# Variants of a minibinder against a Mesorhizobium response regulator

The target was taken from a Mesorhizobium response regulator with CheY-like receiver, AAA-type ATPase and DNA-binding domains.

Target sequence: MSDRPRVLVVEDEWLIAEDVASDLRAAGYPVVGPVSSVAAALRLVEADKVDMALLDVQLNAETSLPIAEILLTRGTPFAFVTGYGRGDLPARFRNCKFVAKPASEAAILTAVADLASLRAKKP

Starting binder, the initial reference: SEYERRIAAMKMEILPLFKEWKRTGDERVLEALIQAIEDYGEDPNQRADGEPAERLVLSLAAQ

Here is the predicted structure of the unmutated complex.
């Protein structure tokens, strides 16, 4: 009946990516990806396939910050899922949603529920 | 295929351990998880991402 928002997962560690995707799918969210790179994530965002995102900060050879920049510009809600403290992020990201690794199922689902309420305010 | 069966077995064995460790914080579960990842990380089949299981183990140990 209702459509669940499509959640992009950007994470380069396969176990973490599959764990997060598994928790989301079990809760009824469509998962976009998971993908492991900025280029792959941006292609999906540009194709308008993404309603919200969960981003690891550090990907293999790069950070996810370029993805976060574009999501901010588009008004697409997202949360960082990371082992880094918030003080390691540029100041413009300090008010973003943050989930510490290892992320429990409850923490992931709480974060996504919070993001969904933000998405509902978009025109 | 044999590759697909190995990936499915890995997920069936490793994912529950990862979820249990996150839920309980039990060090014995963490040790079992690390061992399972190391066992699969010596798989001669290469992963598409090039991510070695050893890097994943080191990441978990750093947490």
């Amino acid at each position: 009946m209702s459509d669940r928002p499509r959640v992009l997962v950007v994470e380069d560690e396969w176990l973490i990516a599959e764990d997060v995707a598994s928790d989301l799918r079990a809760a009824g969210y469509p998962v976009v990806g998971p993908v492991s790179s900025v280029a792959a994530a941006l292609r999906l965002v540009e194709a308008d396939k993404v309603d919200m995102a969960l981003l690891d900060v550090q990907l293999n050879a790069e950070t996810s910050l370029p993805i976060a920049e574009i999501l901010l510009t588009r008004g697409t809600p997202f949360a960082f899922v990371t082992g880094y403290g918030r003080g390691d992020l540029p100041a413009r990201f300090r008010n973003c949603k943050f989930v510490a690794k290892p992320a429990s199922e409850a923490a992931i689902l709480t974060a996504v529920a919070d993001l969904a309420s933000l998405r509902a305010k978009k025109p | 295929s044999e590759y697909e069966r190995r990936i499915a077995a890995m997920k069936m064995e490793i994912l529950p351990l990862f979820k249990e460790w996150k839920r309980t914080g039990d060090e014995r579960v963490l040790e079992a998880l690390i061992q399972a990842i190391e066992d699969y990380g010596e798989d001669p089949n290469q992963r598409a991402d090039g991510e070695p299981a050893e890097r994943l183990v080191l990441s978990l140990a750093a947490q």

All structures and binding outcomes were computed predictions, not laboratory measurements.

1. The K19L variant's predicted affinity for the target decreased. In the reference, Lys19 on binder helix 1 formed salt bridges with target Asp19 and Asp23 and a hydrogen bond to the Asp19 backbone. The variant could not be placed reliably on the target. A leucine side chain offers neither charge nor a hydrogen-bond donor, which probably made it a poor partner for this acidic patch.

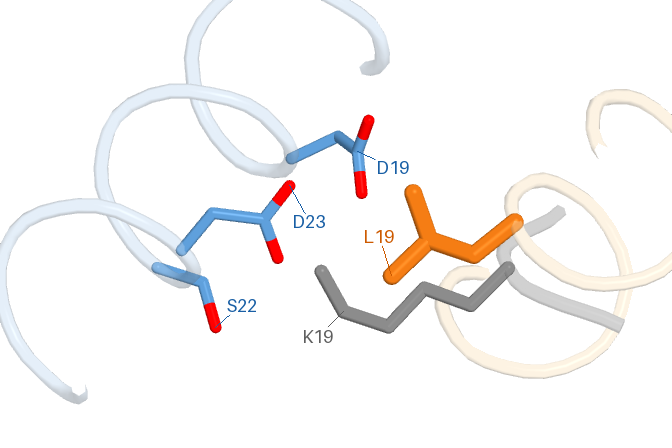
K19L is overlaid on the reference pose, with the old side chain in gray, the new one in orange, and target Asp19, Ser22 and Asp23 in blue. Throughout, dashed lines are the polar contacts of just the one model drawn; the description keeps to bonds found in a majority of the models.

2. Weaker binding to the target was computed for L15Q+W21V. On helix 1 of the reference, binder Leu15 lay against target Leu15, Glu18 and Asp19, while binder Trp21 rested on target Pro102. No dependable binding arrangement emerged for the variant. Polar glutamine and the much smaller valine may each have reduced nonpolar packing, but their effects could not be separated.

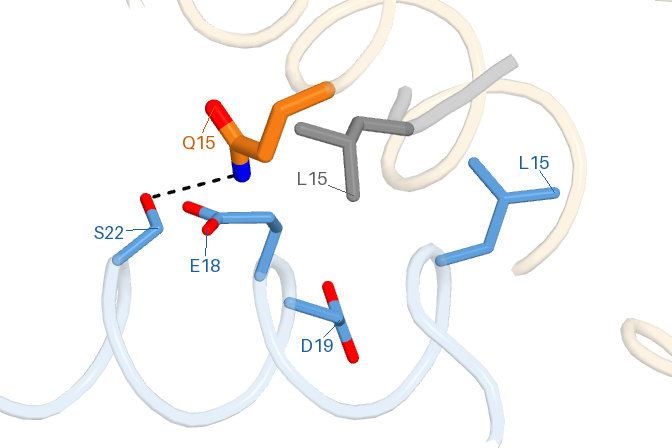
Binder change L15Q is shown with target Leu15, Glu18, Asp19 and Ser22.

3. The complex formed by the target and the binder bearing M12Q was predicted to be about as tight as with the reference. Although position 12 lay on binder helix 1, neither methionine nor glutamine made a persistent target contact there, which probably explained the tolerance. The change was not retained.

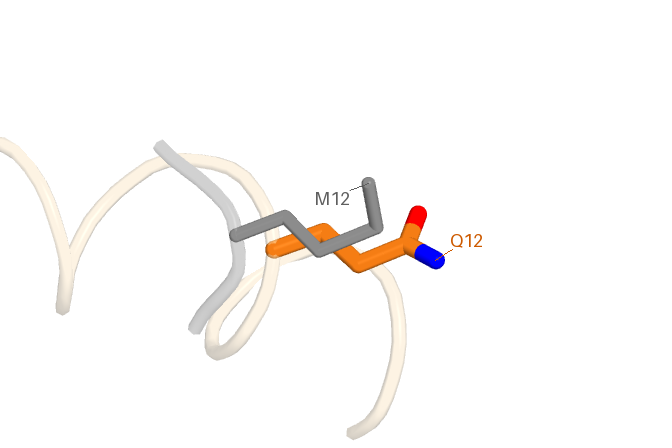
Binder change M12Q is shown, with no target residue near enough to be drawn.

4. In the L15Y+F18L variant, predicted recognition of the target was poorer. Binder Leu15 and Phe18, about a turn apart on helix 1, had both contacted target Leu15 and Asp19. Enlarging one while removing the other's aromatic ring may have spoiled their shared fit. The variant's placement was uncertain, however, and neither change could be blamed individually.

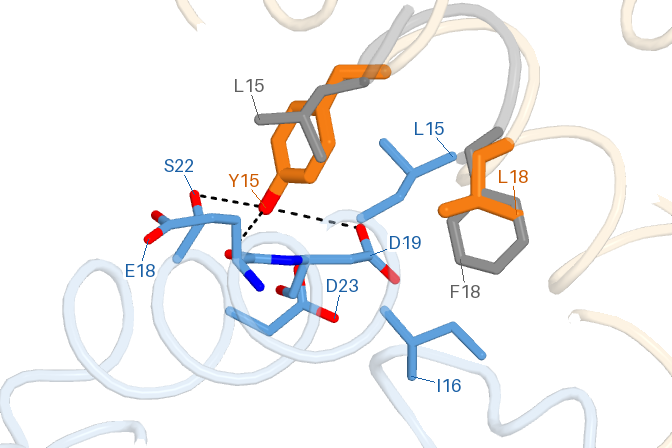
Binder changes L15Y+F18L are shown with target Leu15, Ile16, Glu18, Asp19, Ser22 and Asp23.

5. The F18Y+E27K variant's modelled affinity for the target was maintained. Binder Tyr18 covered target Leu15 and Asp19 as phenylalanine had, suggesting that the site accommodated a hydroxyl on the ring. Position 27 on binder helix 2 had no lasting target contact with either charge. Binder Lys19 gained a hydrogen bond to target Ser22 without evident net benefit, and the reference stayed unchanged.

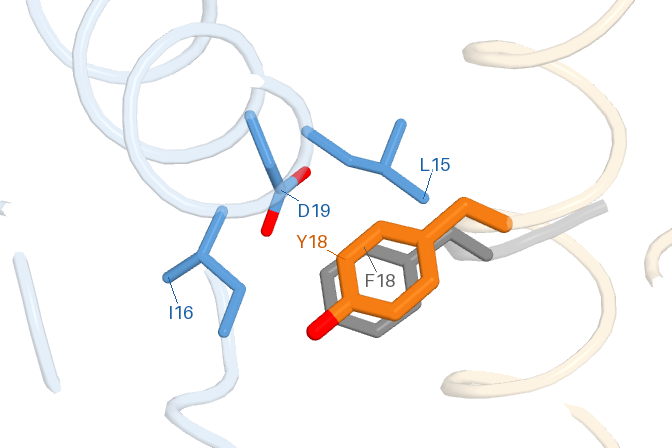
Binder change F18Y is shown with target Leu15, Ile16 and Asp19.

6. For F18V, computed binding to the target was weaker. Binder Phe18 had packed against target Leu15 and Asp19, whereas the valine variant had no well-defined position on the target. Short, beta-branched valine probably could not span the surface covered by phenylalanine or tyrosine, and it is also less favorable in a helix.

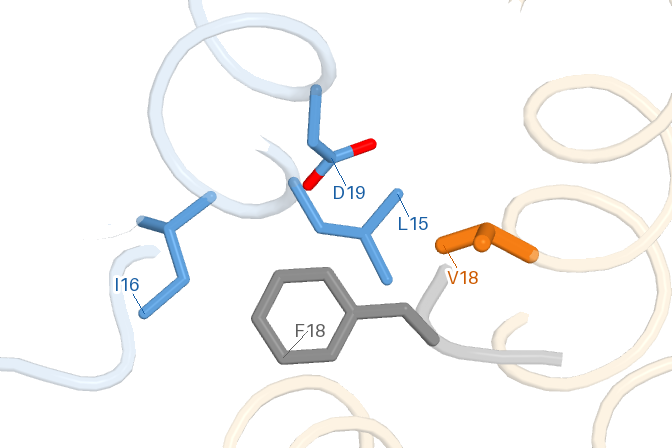
Binder change F18V is shown beside target Leu15, Ile16 and Asp19.

7. The complex with the binder bearing R47L+R55Q was predicted to differ little in strength from the reference complex. Both changes lay on binder helix 3, where position 47 had no regular target partner before or after. Gln55 lost the hydrogen bond that Arg55 had made to target Asn60, suggesting that this bond contributed little. Neither change was kept.

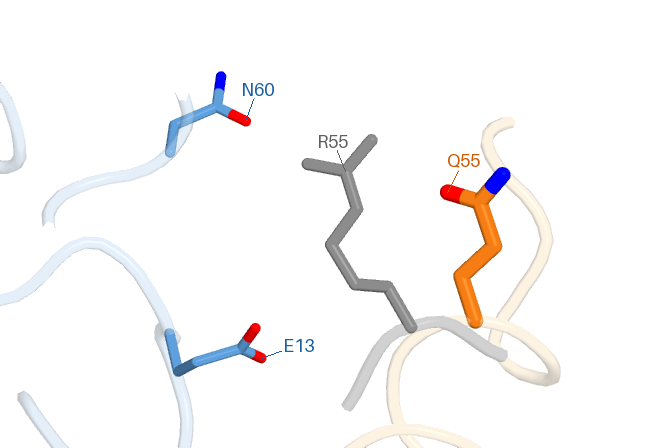
Binder change R55Q is shown with target Glu13 and Asn60.

8. In the W21F+R55Y variant, modelled recognition of the target was intact. Binder Trp21 had contacted target Pro102 and binder Arg55 had bonded to target Asn60, but neither replacement engaged the target consistently. The binder also shifted, and its Lys22 lost a hydrogen bond to the target Ala103 backbone. These contacts appeared dispensable, at least in the shifted arrangement. The starting binder remained the reference.

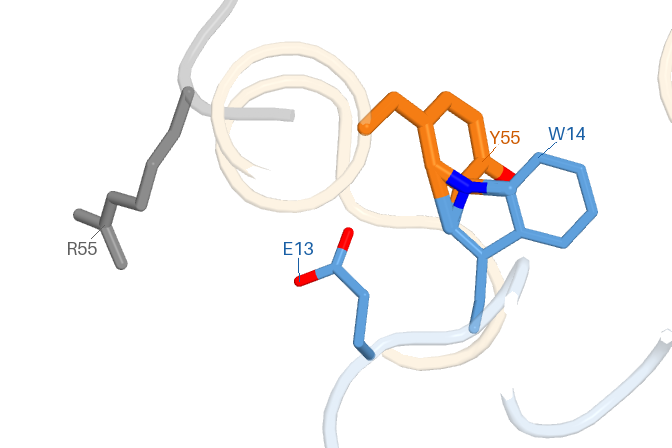
Binder change R55Y is shown with target Glu13 and Trp14, with the earlier binder overlaid on the variant's pose.

9. The Y40L+L56Y variant's predicted affinity for the target increased. On binder helix 2, Leu40 grazed target Trp14, whereas Tyr40 had made no sustained contact. On helix 3, binder position 56 exchanged packing against target Leu15 for a hydrogen bond to Glu13. Binder Gln46 also came against target Trp14, while binder Met10 and Lys11 left target Trp14 and Glu18, respectively. Repacking around the target tryptophan may have helped, but this design isolated neither change. It became the reference.

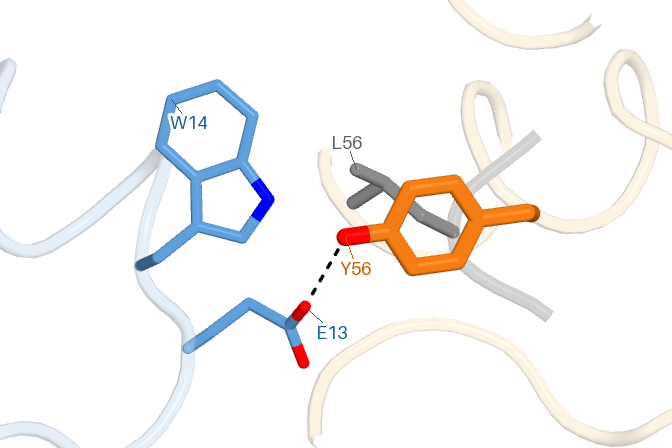
Binder change L56Y is shown with target Glu13 and Trp14, with the earlier binder overlaid on the variant's pose.

10. Essentially unaltered binding was computed for Q46F. Gln46, in a binder loop, had leaned on target Trp14 and hydrogen-bonded to its backbone; phenylalanine kept only the packing. Binder Met10 regained contact with that tryptophan as binder Ile14 lost it, and binder Gln63 lost a hydrogen bond to target Lys101. Gains and losses may have balanced, and the change was not adopted.

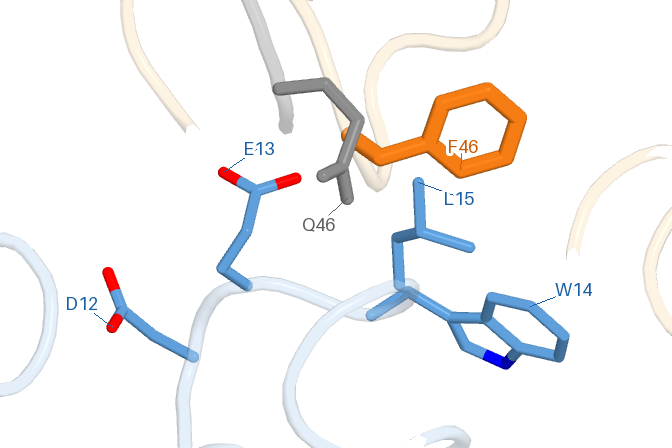
Binder change Q46F is shown with target Asp12, Glu13, Trp14 and Leu15.

11. The complex formed with the binder bearing P16D was predicted to be tighter than with the reference. Neither residue at binder position 16 held a target contact, and binder Gln46 lost its packing against target Trp14, so the contacts did not explain the gain. Proline lacks the backbone amide hydrogen used in helical bonding, and its removal may have steadied helix 1. This design became the reference.

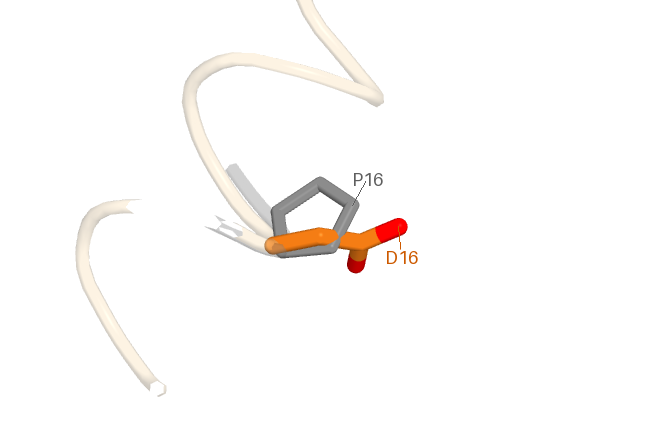
Binder change P16D is shown, with no target residue close enough to appear.

12. In the K19N variant, predicted recognition of the target was far poorer. Binder Lys19 had paired with target Asp19 and Asp23, packed against Asp19, and hydrogen-bonded to its backbone and to target Ser22. The variant yielded no trustworthy bound structure. Asparagine is polar but short and neutral, so this result and K19L together suggested a need for lysine's reach and positive charge.

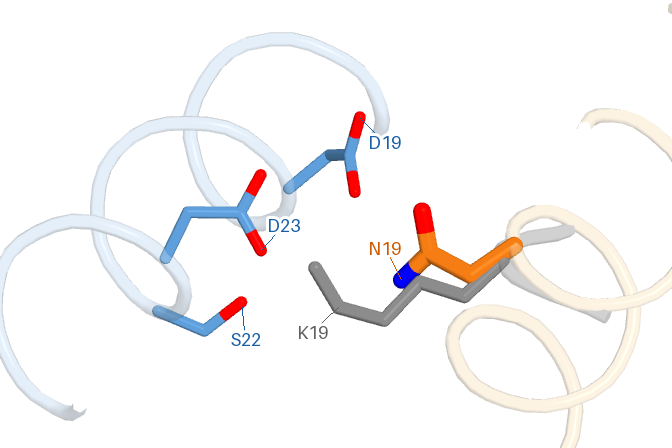
Binder change K19N is overlaid on the reference pose beside target Asp19, Ser22 and Asp23.

13. The L15Y+L40Y variant's predicted affinity for the target decreased sharply. Binder Tyr15 kept leucine's contacts with target Leu15, Glu18 and Asp19 and added a hydrogen bond to Ser22. Binder Lys19, however, lost its hydrogen bonds to target Ser22 and the Asp19 backbone, along with its packing against Asp19. Restoring binder Tyr40 removed the light contact with target Trp14. The bulky Tyr15 may have displaced the lysine, consistent with design 4, although it was never tested alone and the reversion could also have contributed.

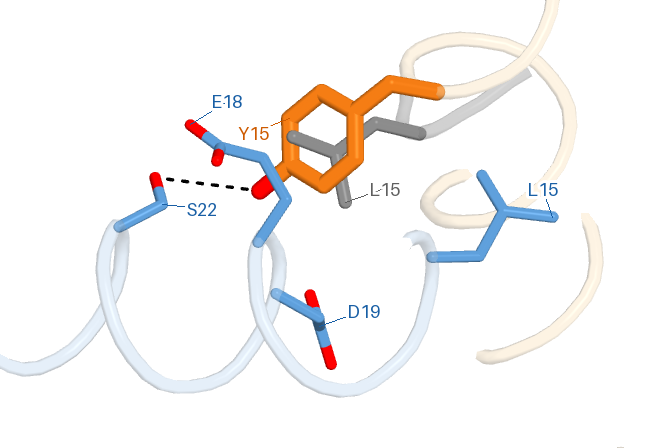
Binder change L15Y is shown with target Leu15, Glu18, Asp19 and Ser22.

14. Much weaker binding to the target was computed for K11W+Y56F. In the reference, Lys11 on binder helix 1 lay against target Trp14, and binder Tyr56 both touched and hydrogen-bonded to target Glu13. The variant's binding geometry was unresolved. The new tryptophan may have crowded target Trp14, and phenylalanine lacked the hydroxyl needed for the hydrogen bond, but the loss could not be assigned to either change.

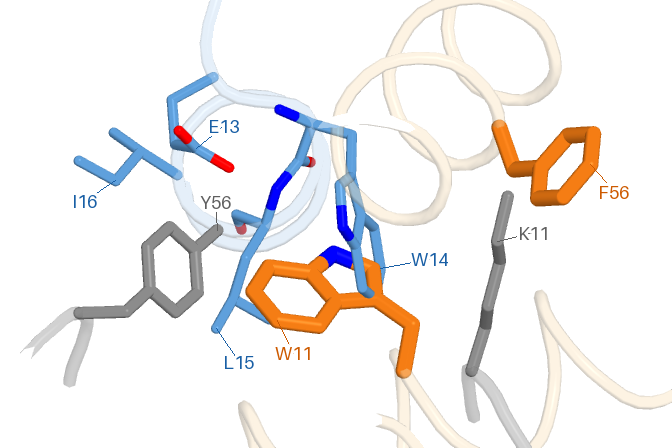
Binder changes K11W+Y56F are overlaid on the reference pose beside target Glu13, Trp14, Leu15 and Ile16.

15. The complex with the binder bearing Y56L was modelled as tighter than with the reference. The restored leucine gave up the hydrogen bond to target Glu13 and packed against Glu13 and Ile16. Binder Asp49 gained packing and a backbone hydrogen bond with target Trp14. Binder Leu60 moved from target Glu13 and Ile16 to Pro102, while binder Lys19 lost its packing against target Asp19. The smaller side chain may have let helix 3 settle more favorably. The result also pointed to Y40L as the useful change in design 9, although the backgrounds differed. Y56L was carried forward.

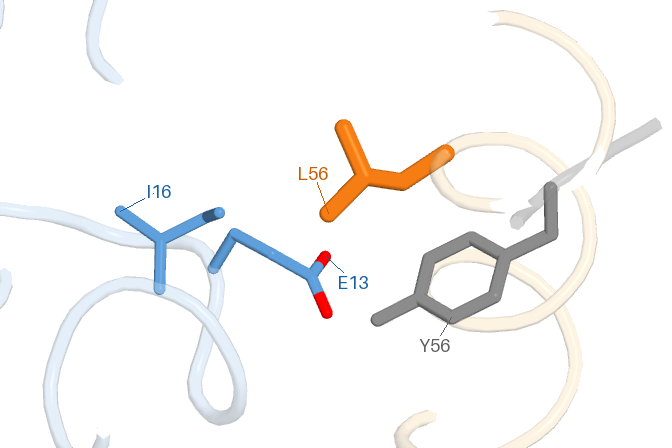
Binder change Y56L is shown with target Glu13 and Ile16, with the earlier binder overlaid on the variant's pose.

16. In the D49S+P52Q variant, predicted recognition of the target was better. On binder helix 3, Ser49 preserved aspartate's contacts with target Trp14. Binder Pro52 had only brushed target Glu13, whereas Gln52 packed against it and hydrogen-bonded to the backbones of target Asp12 and Trp14. Binder Lys19 and Leu56 regained packing against target Asp19 and Leu15, respectively, while binder Phe18 left target Ile16. The new bonds, removal of a helical proline and less negative charge near an acidic target loop could all have helped. The changes were not separated, and both entered the reference.

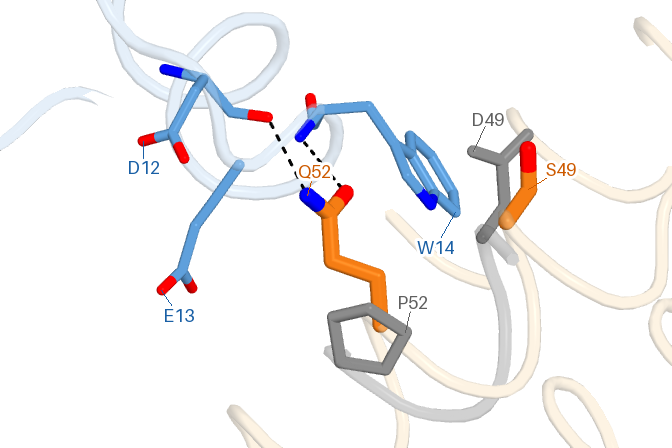
Binder changes D49S+P52Q are shown with target Asp12, Glu13 and Trp14.

17. The K19H variant's computed affinity for the target decreased. Binder His19 hydrogen-bonded to target Asp19 but lacked lysine's packing, backbone bond and salt bridges with target Asp19 and Asp23. Binder Lys22 also lost its bond to the target Ala103 backbone. Histidine is shorter and mostly uncharged at neutral pH, so, like leucine and asparagine, it probably could not satisfy both carboxylates. Lys19 was retained.

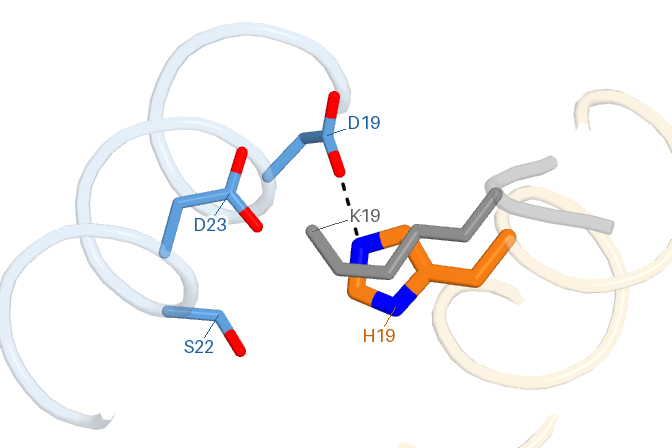
Binder change K19H is shown with target Asp19, Ser22 and Asp23.

Design 16 ranked best overall and differed from the starting binder by P16D+Y40L+D49S+P52Q. Its predicted binding was far better than that of the start, and its interface was modelled with confidence.

Final sequence: SEYERRIAAMKMEILDLFKEWKRTGDERVLEALIQAIEDLGEDPNQRASGEQAERLVLSLAAQ

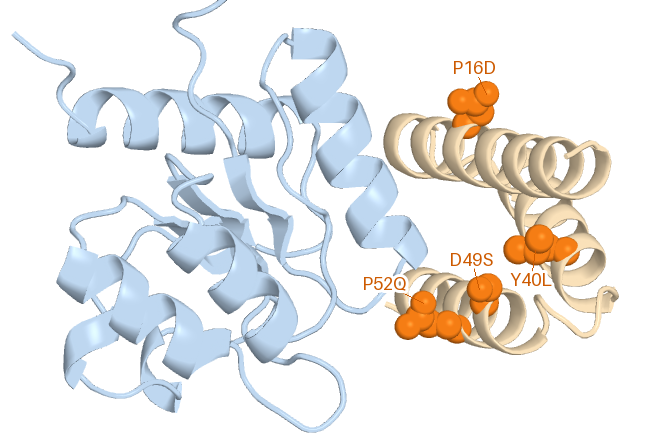
The whole final complex is shown with the target in pale blue, the binder in pale orange, and the side chains that differ from the start as orange spheres.

Overall, the predictions favored an interface carried by binder helices 1 and 3. On helix 1, they favored a long, positive Lys19 facing target Asp19 and Asp23, accompanied by binder Lys22, which was never varied. Beside these lysines, binder Ile14, Leu15 and an aromatic residue at position 18 covered target Leu15. On helix 3, the preferred combination placed the small Ser49 and Ala53 against target Trp14, the Gln52 amide at the backbone of target Asp12 and Trp14, leucine rather than tyrosine at position 56 against target Leu15 and Ile16, and Leu60 against target Pro102. The best designs also carried Leu40 and aspartate in place of Pro16. On the binder, the predictions argued against neutral replacements for Lys19, valine at position 18 and proline within helix 1, and, on the weaker evidence of paired changes, against glutamine or tyrosine at position 15 and tryptophan at position 11.